The starting design is a minibinder of 87 residues, modelled against the 17 kDa salivary protein SP02 from Phlebotomus.

Target: MKQLPVILLASVFLIAKCRSEKPEYKCRRDFKTEDKNCFLSCTFKNCHFIDNKFRIERKNIENYKKFITDYKTLKPNVSEKDLEKHLLDCWDKFQKSPEASTRPEKCEKVNNFERCVIDKNIFDYPIYFNALKKINYITKV

Starting design: MTKLEAYKKIKEILEEGYTSSAEETFNKLLDLLDEVEKEMPDDEEAKAMLEALLGVFASFIYVGLDPEPLDAMIEVVENDIKEEEAK

The two are predicted to dock like this:
């Protein structure tokens, strides 16, 4: 295991993009009372799976798809085409969901998007959650 | 508190999650994050673990968490415990 396959190099670039290009503050405790459902959105902003205005654009979908594939979180018989179709379906539902005016509502839309993504039996959950842990290492320099 | 002690507390909280609501589990993890920040302010890995778990539970607060994702989170923290004990 002394060779670096292309997949490992892509994983290094994704990790750097999530943390070093835009290192964000750690997710805040001031979410305890009204905005506690916003912890996922904080992580997703840090990783550019959503933007700073809680929107999901094509770039954000591509970043999320790249995270999923680079960390090999899919079950063995799930193709990247199957993943892309599923992500676009969840993205369409997000775009069509009712407009959110408050921060908790915006965060809940993001939560609904994530639930849509992970509610389909295409992931190896231990691998997926370990990958989320790895990208949530917040290094503040 | 040590990193190993924090990870063991995380495991205990997650194990209670089979019989607790997602919101109760979230609140316990959030309280532990507060404790870790006070007692272990330089341990970014422990904080990142708790923040990742809080993010997952935040997405399930109002609908409940299925056992399979919870099993997976426990497996992840158990592996981190084993790694820490090997040091």
């Amino acid at each position: 295991m002394k060779q670096l396959p292309v997949i490992l190099l892509a994983s290094v670039f994704l990790i750097a993009k999530c943390r070093s290009e835009k290192p964000e503050y750690k997710c805040r405790r001031d979410f305890k009372t009204e905005d506690k459902n916003c912890f996922l959105s904080c992580t997703f902003k840090n990783c550019h799976f959503i933007d700073n205005k809680f929107r999901i654009e094509r770039k954000n979908i591509e970043n999320y798809k790249k995270f999923i594939t680079d960390y090999k979180t899919l079950k063995p018989n799930v193709s990247e085409k199957d993943l892309e179709k599923h992500l676009l379906d969840c993205w369409d539902k997000f775009q069509k969901s009712p407009e959110a005016s408050t921060r908790p509502e915006k965060c809940e839309k993001v939560n609904n998007f994530e639930r849509c993504v992970i509610d389909k039996n295409i992931f190896d959950y231990p691998i997926y959650f370990n990958a989320l842990k790895k990208i949530n290492y917040i290094t503040k320099v | 508190m040590t990193k190993l002690e924090a990870y063991k507390k995380i495991k205990e909280i997650l194990e209670e999650g089979y019989t607790s609501s997602a919101e109760e589990t979230f609140n316990k993890l959030l309280d532990l994050l507060d404790e870790v920040e006070k007692e272990m302010p330089d341990d970014e890995e422990a904080k990142a673990m708790l923040e990742a778990l809080l993010g997952v539970f935040a997405s399930f607060i109002y609908v409940g968490l299925d056992p399979e994702p919870l099993d997976a989170m426990i497996e992840v923290v158990e592996n981190d415990i084993k790694e820490e004990e090997a040091k």

The binder's helix 3 runs past the target's Phe39, Arg115, Phe129 and Tyr137. Helix 2 meets the target's Lys32 and Lys36, while helix 4 lies against its Tyr125, Pro126 and Phe129. Every structure here, and every gain, loss or tie, is computed rather than measured. Each step makes substitutions in the parent, the best binder so far.

## Step 1: A58K

Problem. Binder Ala58, in helix 3, rests against target Asn37. How does A58K alter predicted recognition of the target?

Solution. Recognition worsens sharply, and the parent stays. No reliable pose emerges, perhaps because a long, charged lysine cannot fit where a methyl group sat.

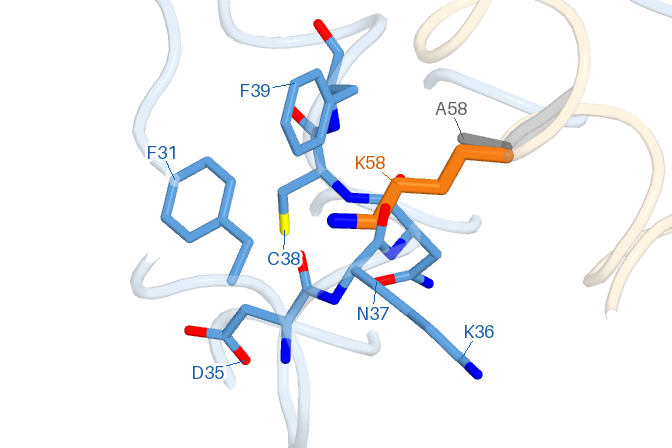
A58K laid onto the parent's pose near target Lys36, Asn37 and Phe39, with the old side chain gray, the new one orange and target residues blue. These views use one predicted model apiece and draw its polar contacts as dashes; the text follows the consensus of the predictions, so the two can differ.

## Step 2: E51D and S59T

Problem. In helix 3, binder Glu51 grazes target Phe39, while Ser59 contacts target Asn111 and makes a backbone hydrogen bond to Arg115. Are E51D and S59T together predicted to be beneficial, detrimental or neutral?

Solution. Beneficial, and both are carried forward. Asp51 forms a salt bridge with target Arg28 and packs against Phe39 and Asn136. Thr59 keeps serine's contacts and adds target Glu114. Either a better-placed charge or the extra methyl group could be responsible.

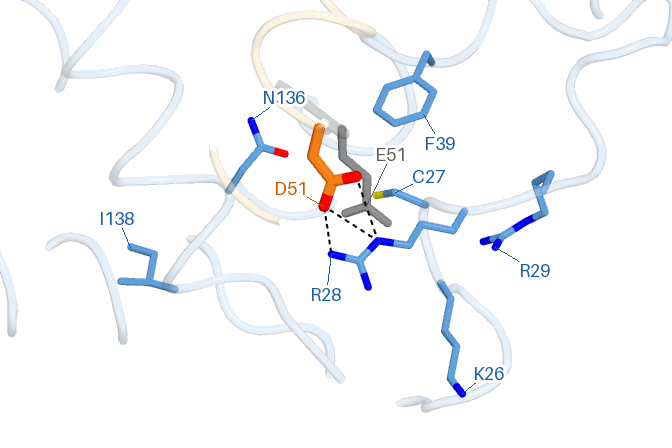
E51D with target Arg28, Phe39 and Asn136.

## Step 3: V76Q

Problem. Binder Val76, in helix 4, sits against target Pro126 and Asn130. What is the computed effect of V76Q on binding?

Solution. Strongly unfavourable, so valine stays. The variant has no dependable pose. A flexible, polar amide probably covers the proline ring less well than a compact hydrophobic group.

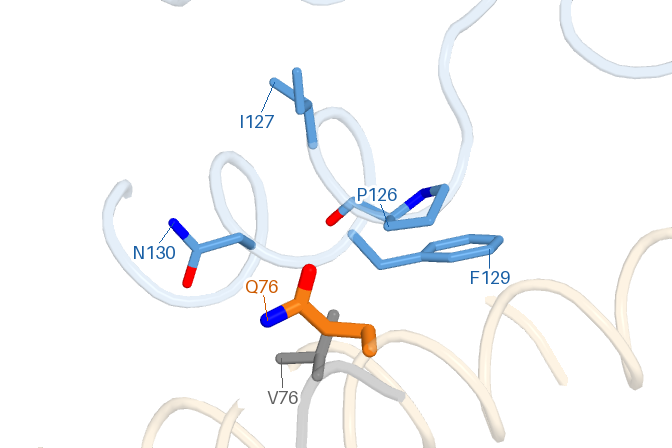
V76Q with target Pro126, Phe129 and Asn130.

## Step 4: L54R and D80N

Problem. Binder Leu54, in helix 3, leans on target Phe39, and Asp80, in helix 4, pairs with target Lys133. Do L54R and D80N leave the target bound more firmly in the model?

Solution. No, far less firmly, and both are dropped. No convincing complex forms. Putting a charge against an aromatic ring and removing a salt bridge could each contribute.

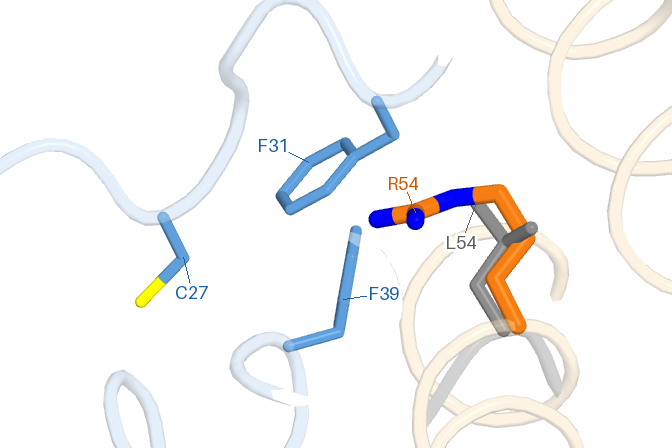
L54R laid onto the parent's pose, with target Phe31 and Phe39.

## Step 5: D51A

Problem. Binder Asp51 bridges to target Arg28 and touches Phe39 and Asn136. What does D51A do to predicted recognition?

Solution. It becomes much worse, so aspartate stays. Ala51 still touches the arginine but cannot pair with its charge, and the binder shifts. The salt bridge appears to help hold helix 3 in place.

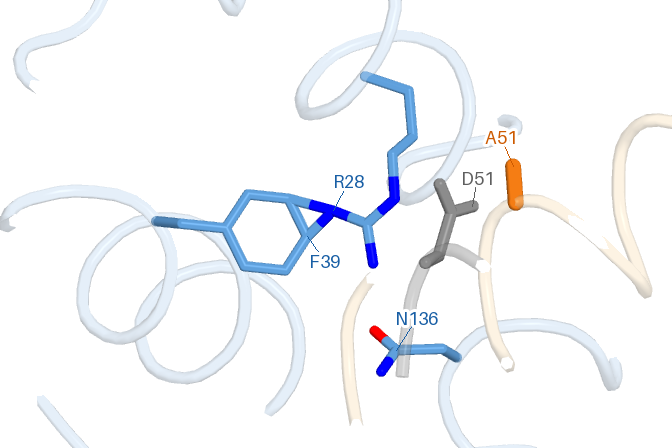
D51A with target Arg28, Phe39 and Asn136.

## Step 6: A58V and F60E

Problem. In helix 3, binder Ala58 meets target Asn37, and Phe60 lies against target Arg115 and Ile118. Which label fits the prediction for A58V with F60E: beneficial, detrimental or neutral?

Solution. Highly detrimental, and neither is kept. The pose becomes uncertain. Valine may crowd position 58, or glutamate, despite the nearby arginine, may be a poor substitute for the ring's broad nonpolar surface.

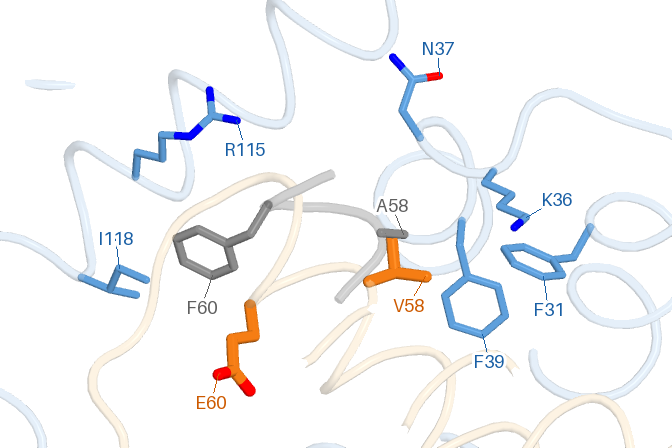
A58V and F60E with target Asn37, Phe39, Arg115 and Ile118.

## Step 7: D51Q and A72L

Problem. Binder Asp51 pairs with target Arg28, while Ala72, in helix 4, nestles among target Tyr125, Pro126 and Phe129. Characterise the expected effect of D51Q with A72L.

Solution. Binding suffers badly, and the parent stands. No trustworthy pose is found. Losing the charge at 51 could suffice, given step 5, though leucine may also overfill alanine's space.

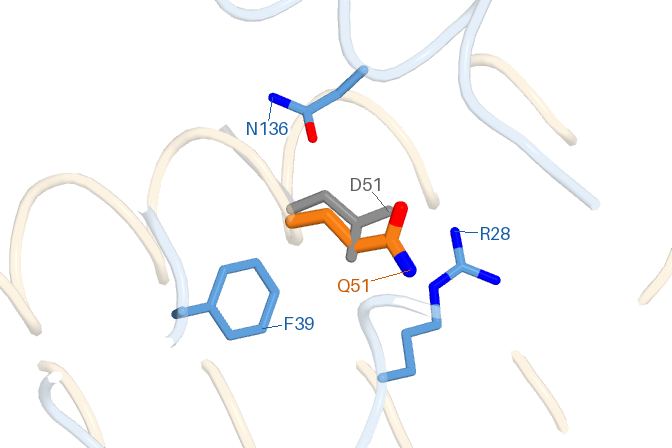
D51Q laid onto the parent's pose, with target Arg28, Phe39 and Asn136.

## Step 8: L54W

Problem. Binder Leu54 rests on target Phe39. Is the target predicted to be held more firmly after L54W?

Solution. No, less firmly, so leucine remains. Trp54 reaches target Arg28 and Phe31 as well as Phe39, but the pose shifts and binder Ala52 leaves target Leu132. The large ring seems to win its contacts by displacing the helix.

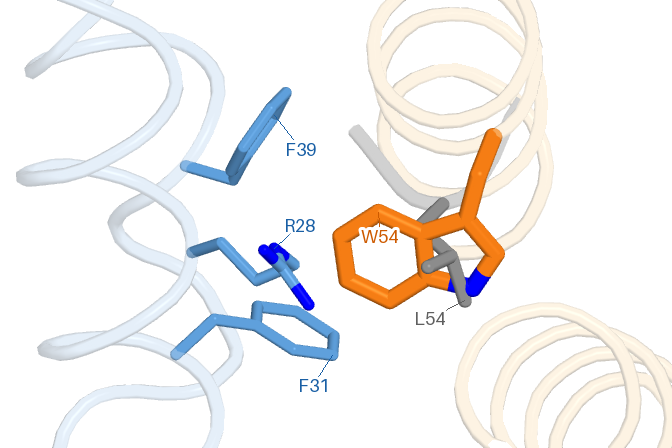
L54W, the old binder laid onto the new pose, with target Arg28, Phe31 and Phe39.

## Step 9: A52N

Problem. Binder Ala52, in helix 3, tucks against target Leu132 and Lys133. How does modelled recognition respond to A52N?

Solution. It deteriorates greatly, and alanine is retained. The binder finds no secure placement. Asparagine probably needs more room, and hydrogen-bond partners that a leucine side chain cannot offer.

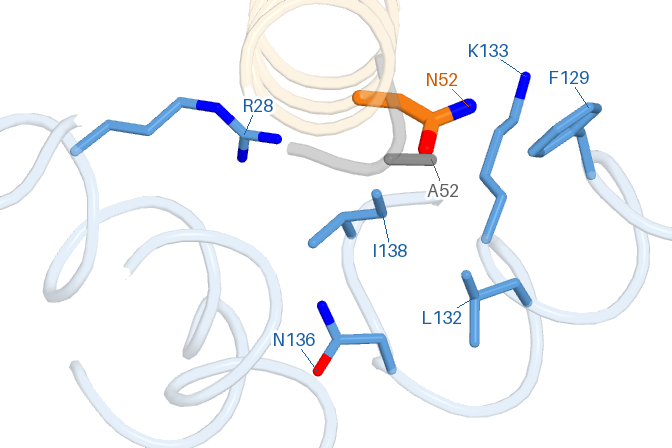
A52N with target Leu132, Lys133 and Asn136.

## Step 10: T59D

Problem. Binder Thr59 contacts target Asn111, Glu114 and Arg115, with a backbone hydrogen bond to the arginine. Is T59D expected to be beneficial, detrimental or neutral?

Solution. Severely detrimental, so threonine stays. No reliable pose results. Neutral serine and threonine both fit here, which suggests that aspartate's charge is repelled by target Glu114.

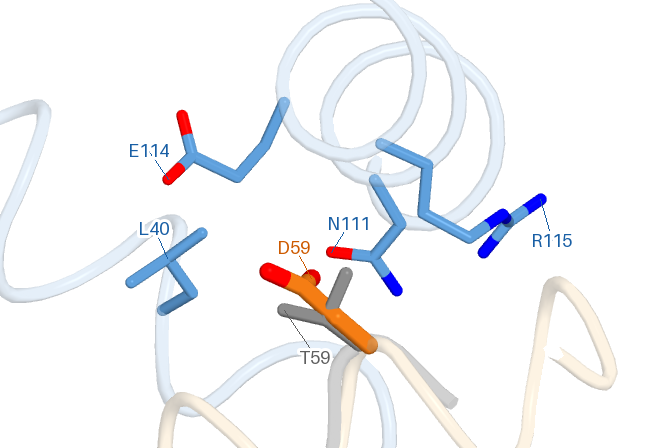
T59D laid onto the parent's pose, with target Asn111, Glu114 and Arg115.

## Step 11: L33I and A72Q

Problem. Binder Leu33, in helix 2, touches target Arg28, and Ala72 faces target Tyr125, Pro126 and Phe129. Describe the predicted effect of L33I with A72Q.

Solution. Very unfavourable, and both are discarded. The model settles on no clear pose. Crowding at 72 would fit step 7 too, but neither step changes that position alone, and isoleucine's branching could disturb helix 2.

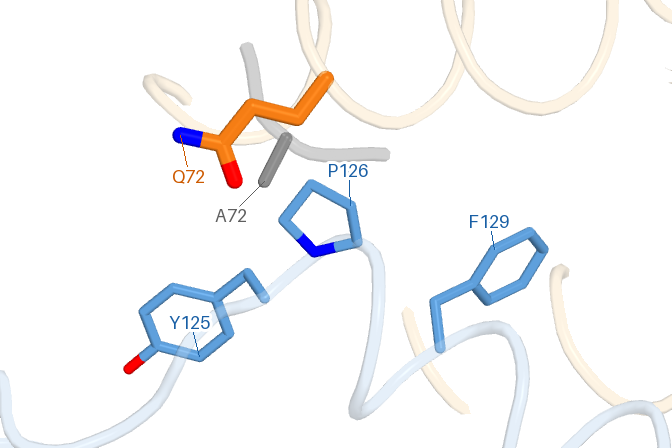
A72Q with target Tyr125, Pro126 and Phe129.

## Step 12: F26L and M49N

Problem. Binder Phe26, in helix 2, covers target Lys36 and Phe39, while Met49, in helix 3, lies along target Lys133. Do F26L and M49N give a firmer predicted hold?

Solution. No, it is about as firm, and the parent is kept. Leu26 makes no lasting target contact, and Asn49 meets target Tyr137. The pose shifts, and new contacts, including binder Leu33 with target Phe31, may offset the losses.

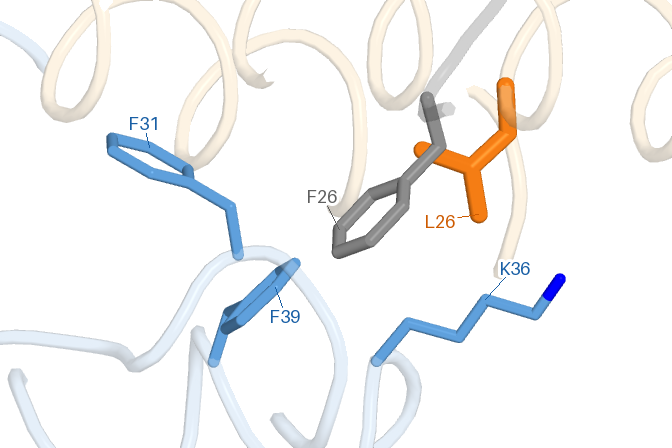
F26L with target Phe31, Lys36 and Phe39.

## Step 13: I61D

Problem. Binder Ile61, in the loop after helix 3, rests against target Lys36. How does I61D change computed recognition?

Solution. Recognition worsens, and isoleucine stays. Asp61 forms no salt bridge with the lysine and only brushes target Arg115. Binder Tyr62 and Val63 lose contacts too, so isoleucine's nonpolar packing probably helps seat the loop.

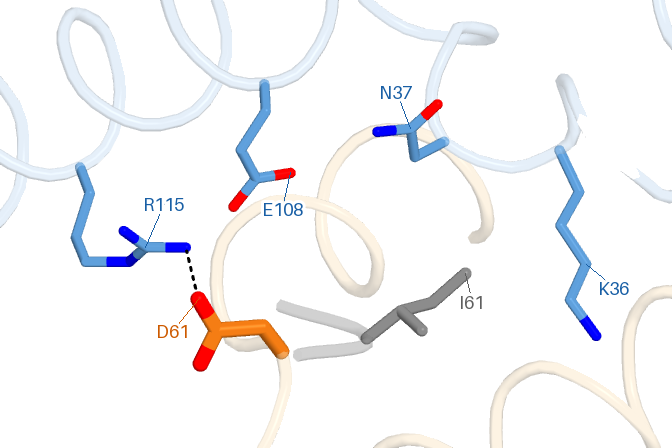
I61D with target Lys36, Asn37 and Arg115.

## Step 14: K47Q

Problem. Binder Lys47, in helix 3, lies against target Arg28, which is also positive. Choose a label for the predicted effect of K47Q: beneficial, detrimental or neutral.

Solution. Beneficial, and the variant becomes the parent. Gln47 has no persistent target contact in this model, while binder Ile61 gains one with target Asn37. Relief of charge repulsion is the likely reason.

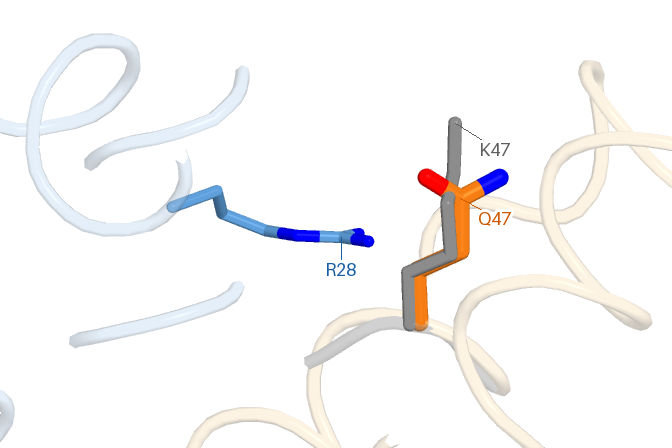
K47Q with target Arg28.

## Step 15: P69I

Problem. Binder Pro69, in helix 4, makes no consistent target contact in the current parent. Characterise the modelled effect of P69I on binding.

Solution. Favourable, and isoleucine is carried forward. Ile69 packs against target Tyr125 and Phe129. Its larger hydrophobic side chain probably covers aromatic surface that proline left open.

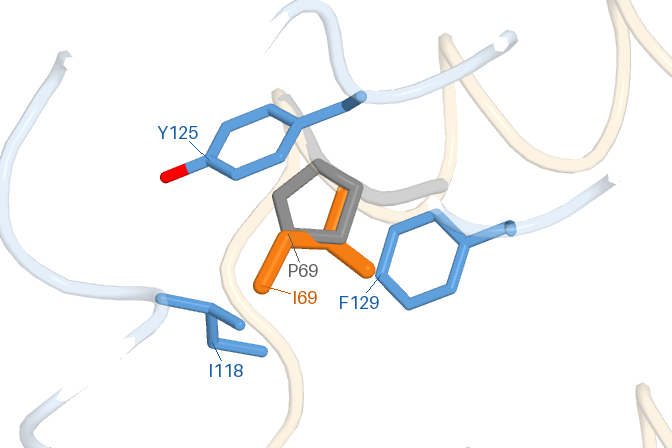
P69I with target Ile118, Tyr125 and Phe129.

## Step 16: Q47H and V76N

Problem. In the current parent, binder Gln47 hydrogen-bonds to target Arg28, and Val76 contacts target Pro126 and Asn130. Is the target expected to be bound more firmly with Q47H and V76N?

Solution. No, much less firmly, and neither is adopted. His47 touches the arginine without that hydrogen bond, and Asn76 only skims target Pro126, Asn130 and Lys133. Step 3 makes the amide at 76 a likely cause, though histidine may contribute.

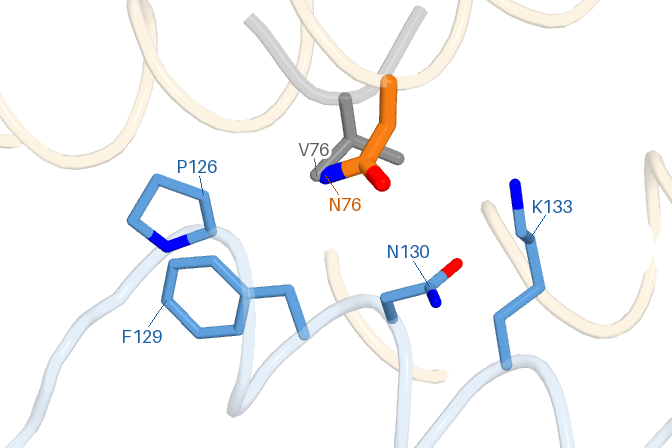
V76N with target Pro126, Asn130 and Lys133.

## Step 17: G55M and E75Q

Problem. Binder Gly55, in helix 3, scarcely reaches target Phe31 and Phe39, while Glu75, in helix 4, touches target Pro126. How do G55M and E75Q alter predicted recognition?

Solution. Recognition improves, and both enter the parent. Met55 packs against target Phe39, Leu40, Thr43 and Phe44, while Gln75 keeps the proline contact. Methionine plausibly fills a hydrophobic hollow, although this step alone cannot separate the substitutions.

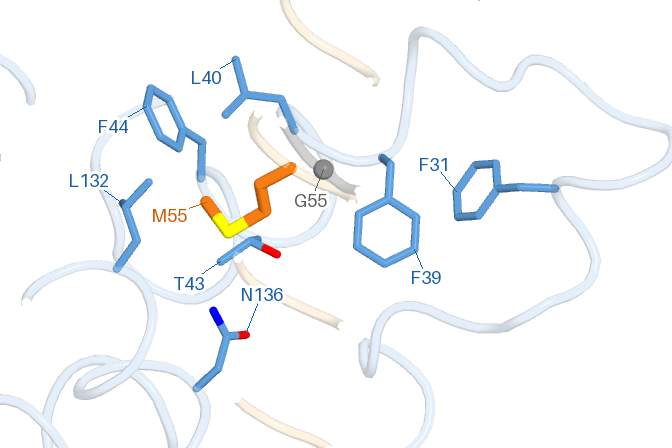
G55M with target Phe39, Leu40, Thr43 and Phe44.

## Step 18: Q75E

Problem. Binder Gln75 touches target Pro126. Is Q75E predicted to be beneficial, detrimental or neutral?

Solution. Roughly neutral, so glutamine stays. Glu75 makes the same contact, although binder Glu68 loses its salt bridge to target Lys120. Since this reversal changes little, the gain in step 17 can be attributed to G55M.

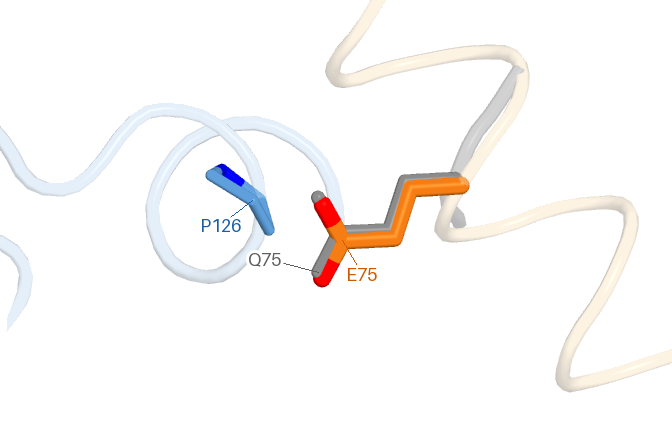
Q75E with target Pro126.

## What the target wants

The best design comes from step 17 and carries K47Q, E51D, G55M, S59T, P69I and E75Q. Its predicted binding is far better than that of the start, and its interface is modelled with confidence.

Final design: MTKLEAYKKIKEILEEGYTSSAEETFNKLLDLLDEVEKEMPDDEEAQAMLDALLMVFATFIYVGLDPEILDAMIQVVENDIKEEEAK

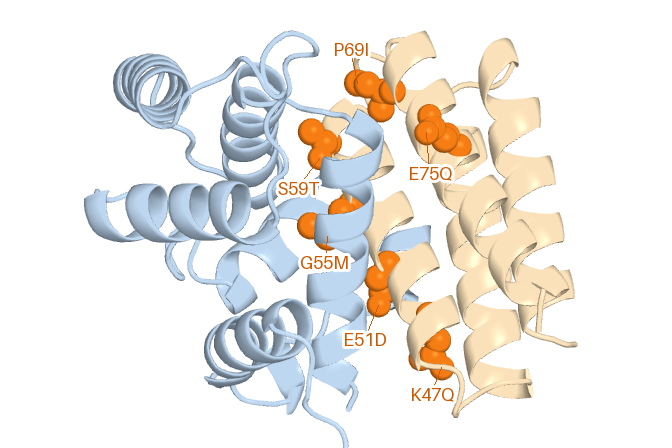
The whole final complex, with the target pale blue, the binder pale orange and the side chains that differ from the start as orange spheres.

The predictions favour hydrophobic packing on two target patches. Around the target's Phe39, the binder does best with methionine at 55 and leucine at 54, where tryptophan seems too large. On the target's Tyr125, Pro126 and Phe129, they favour binder Ile69 and Val76, and probably a small Ala72. Binder Ile61 appears to support the loop, and Phe60 covers target Arg115 and Ile118, though it is never changed alone.

Near target Arg28, the predictions favour aspartate at binder position 51 and neutral glutamine over lysine at 47. The final model does not show the Asp51 salt bridge, however, and pairs that arginine with binder Glu37. Binder position 59 suits a small, neutral hydroxyl side chain, while 75 accepts glutamine or glutamate.

The models argue against enlarging binder Ala52 or Ala58 with polar or charged groups, placing amides at 76, putting aspartate at 59 or 61, and removing the charge at 51.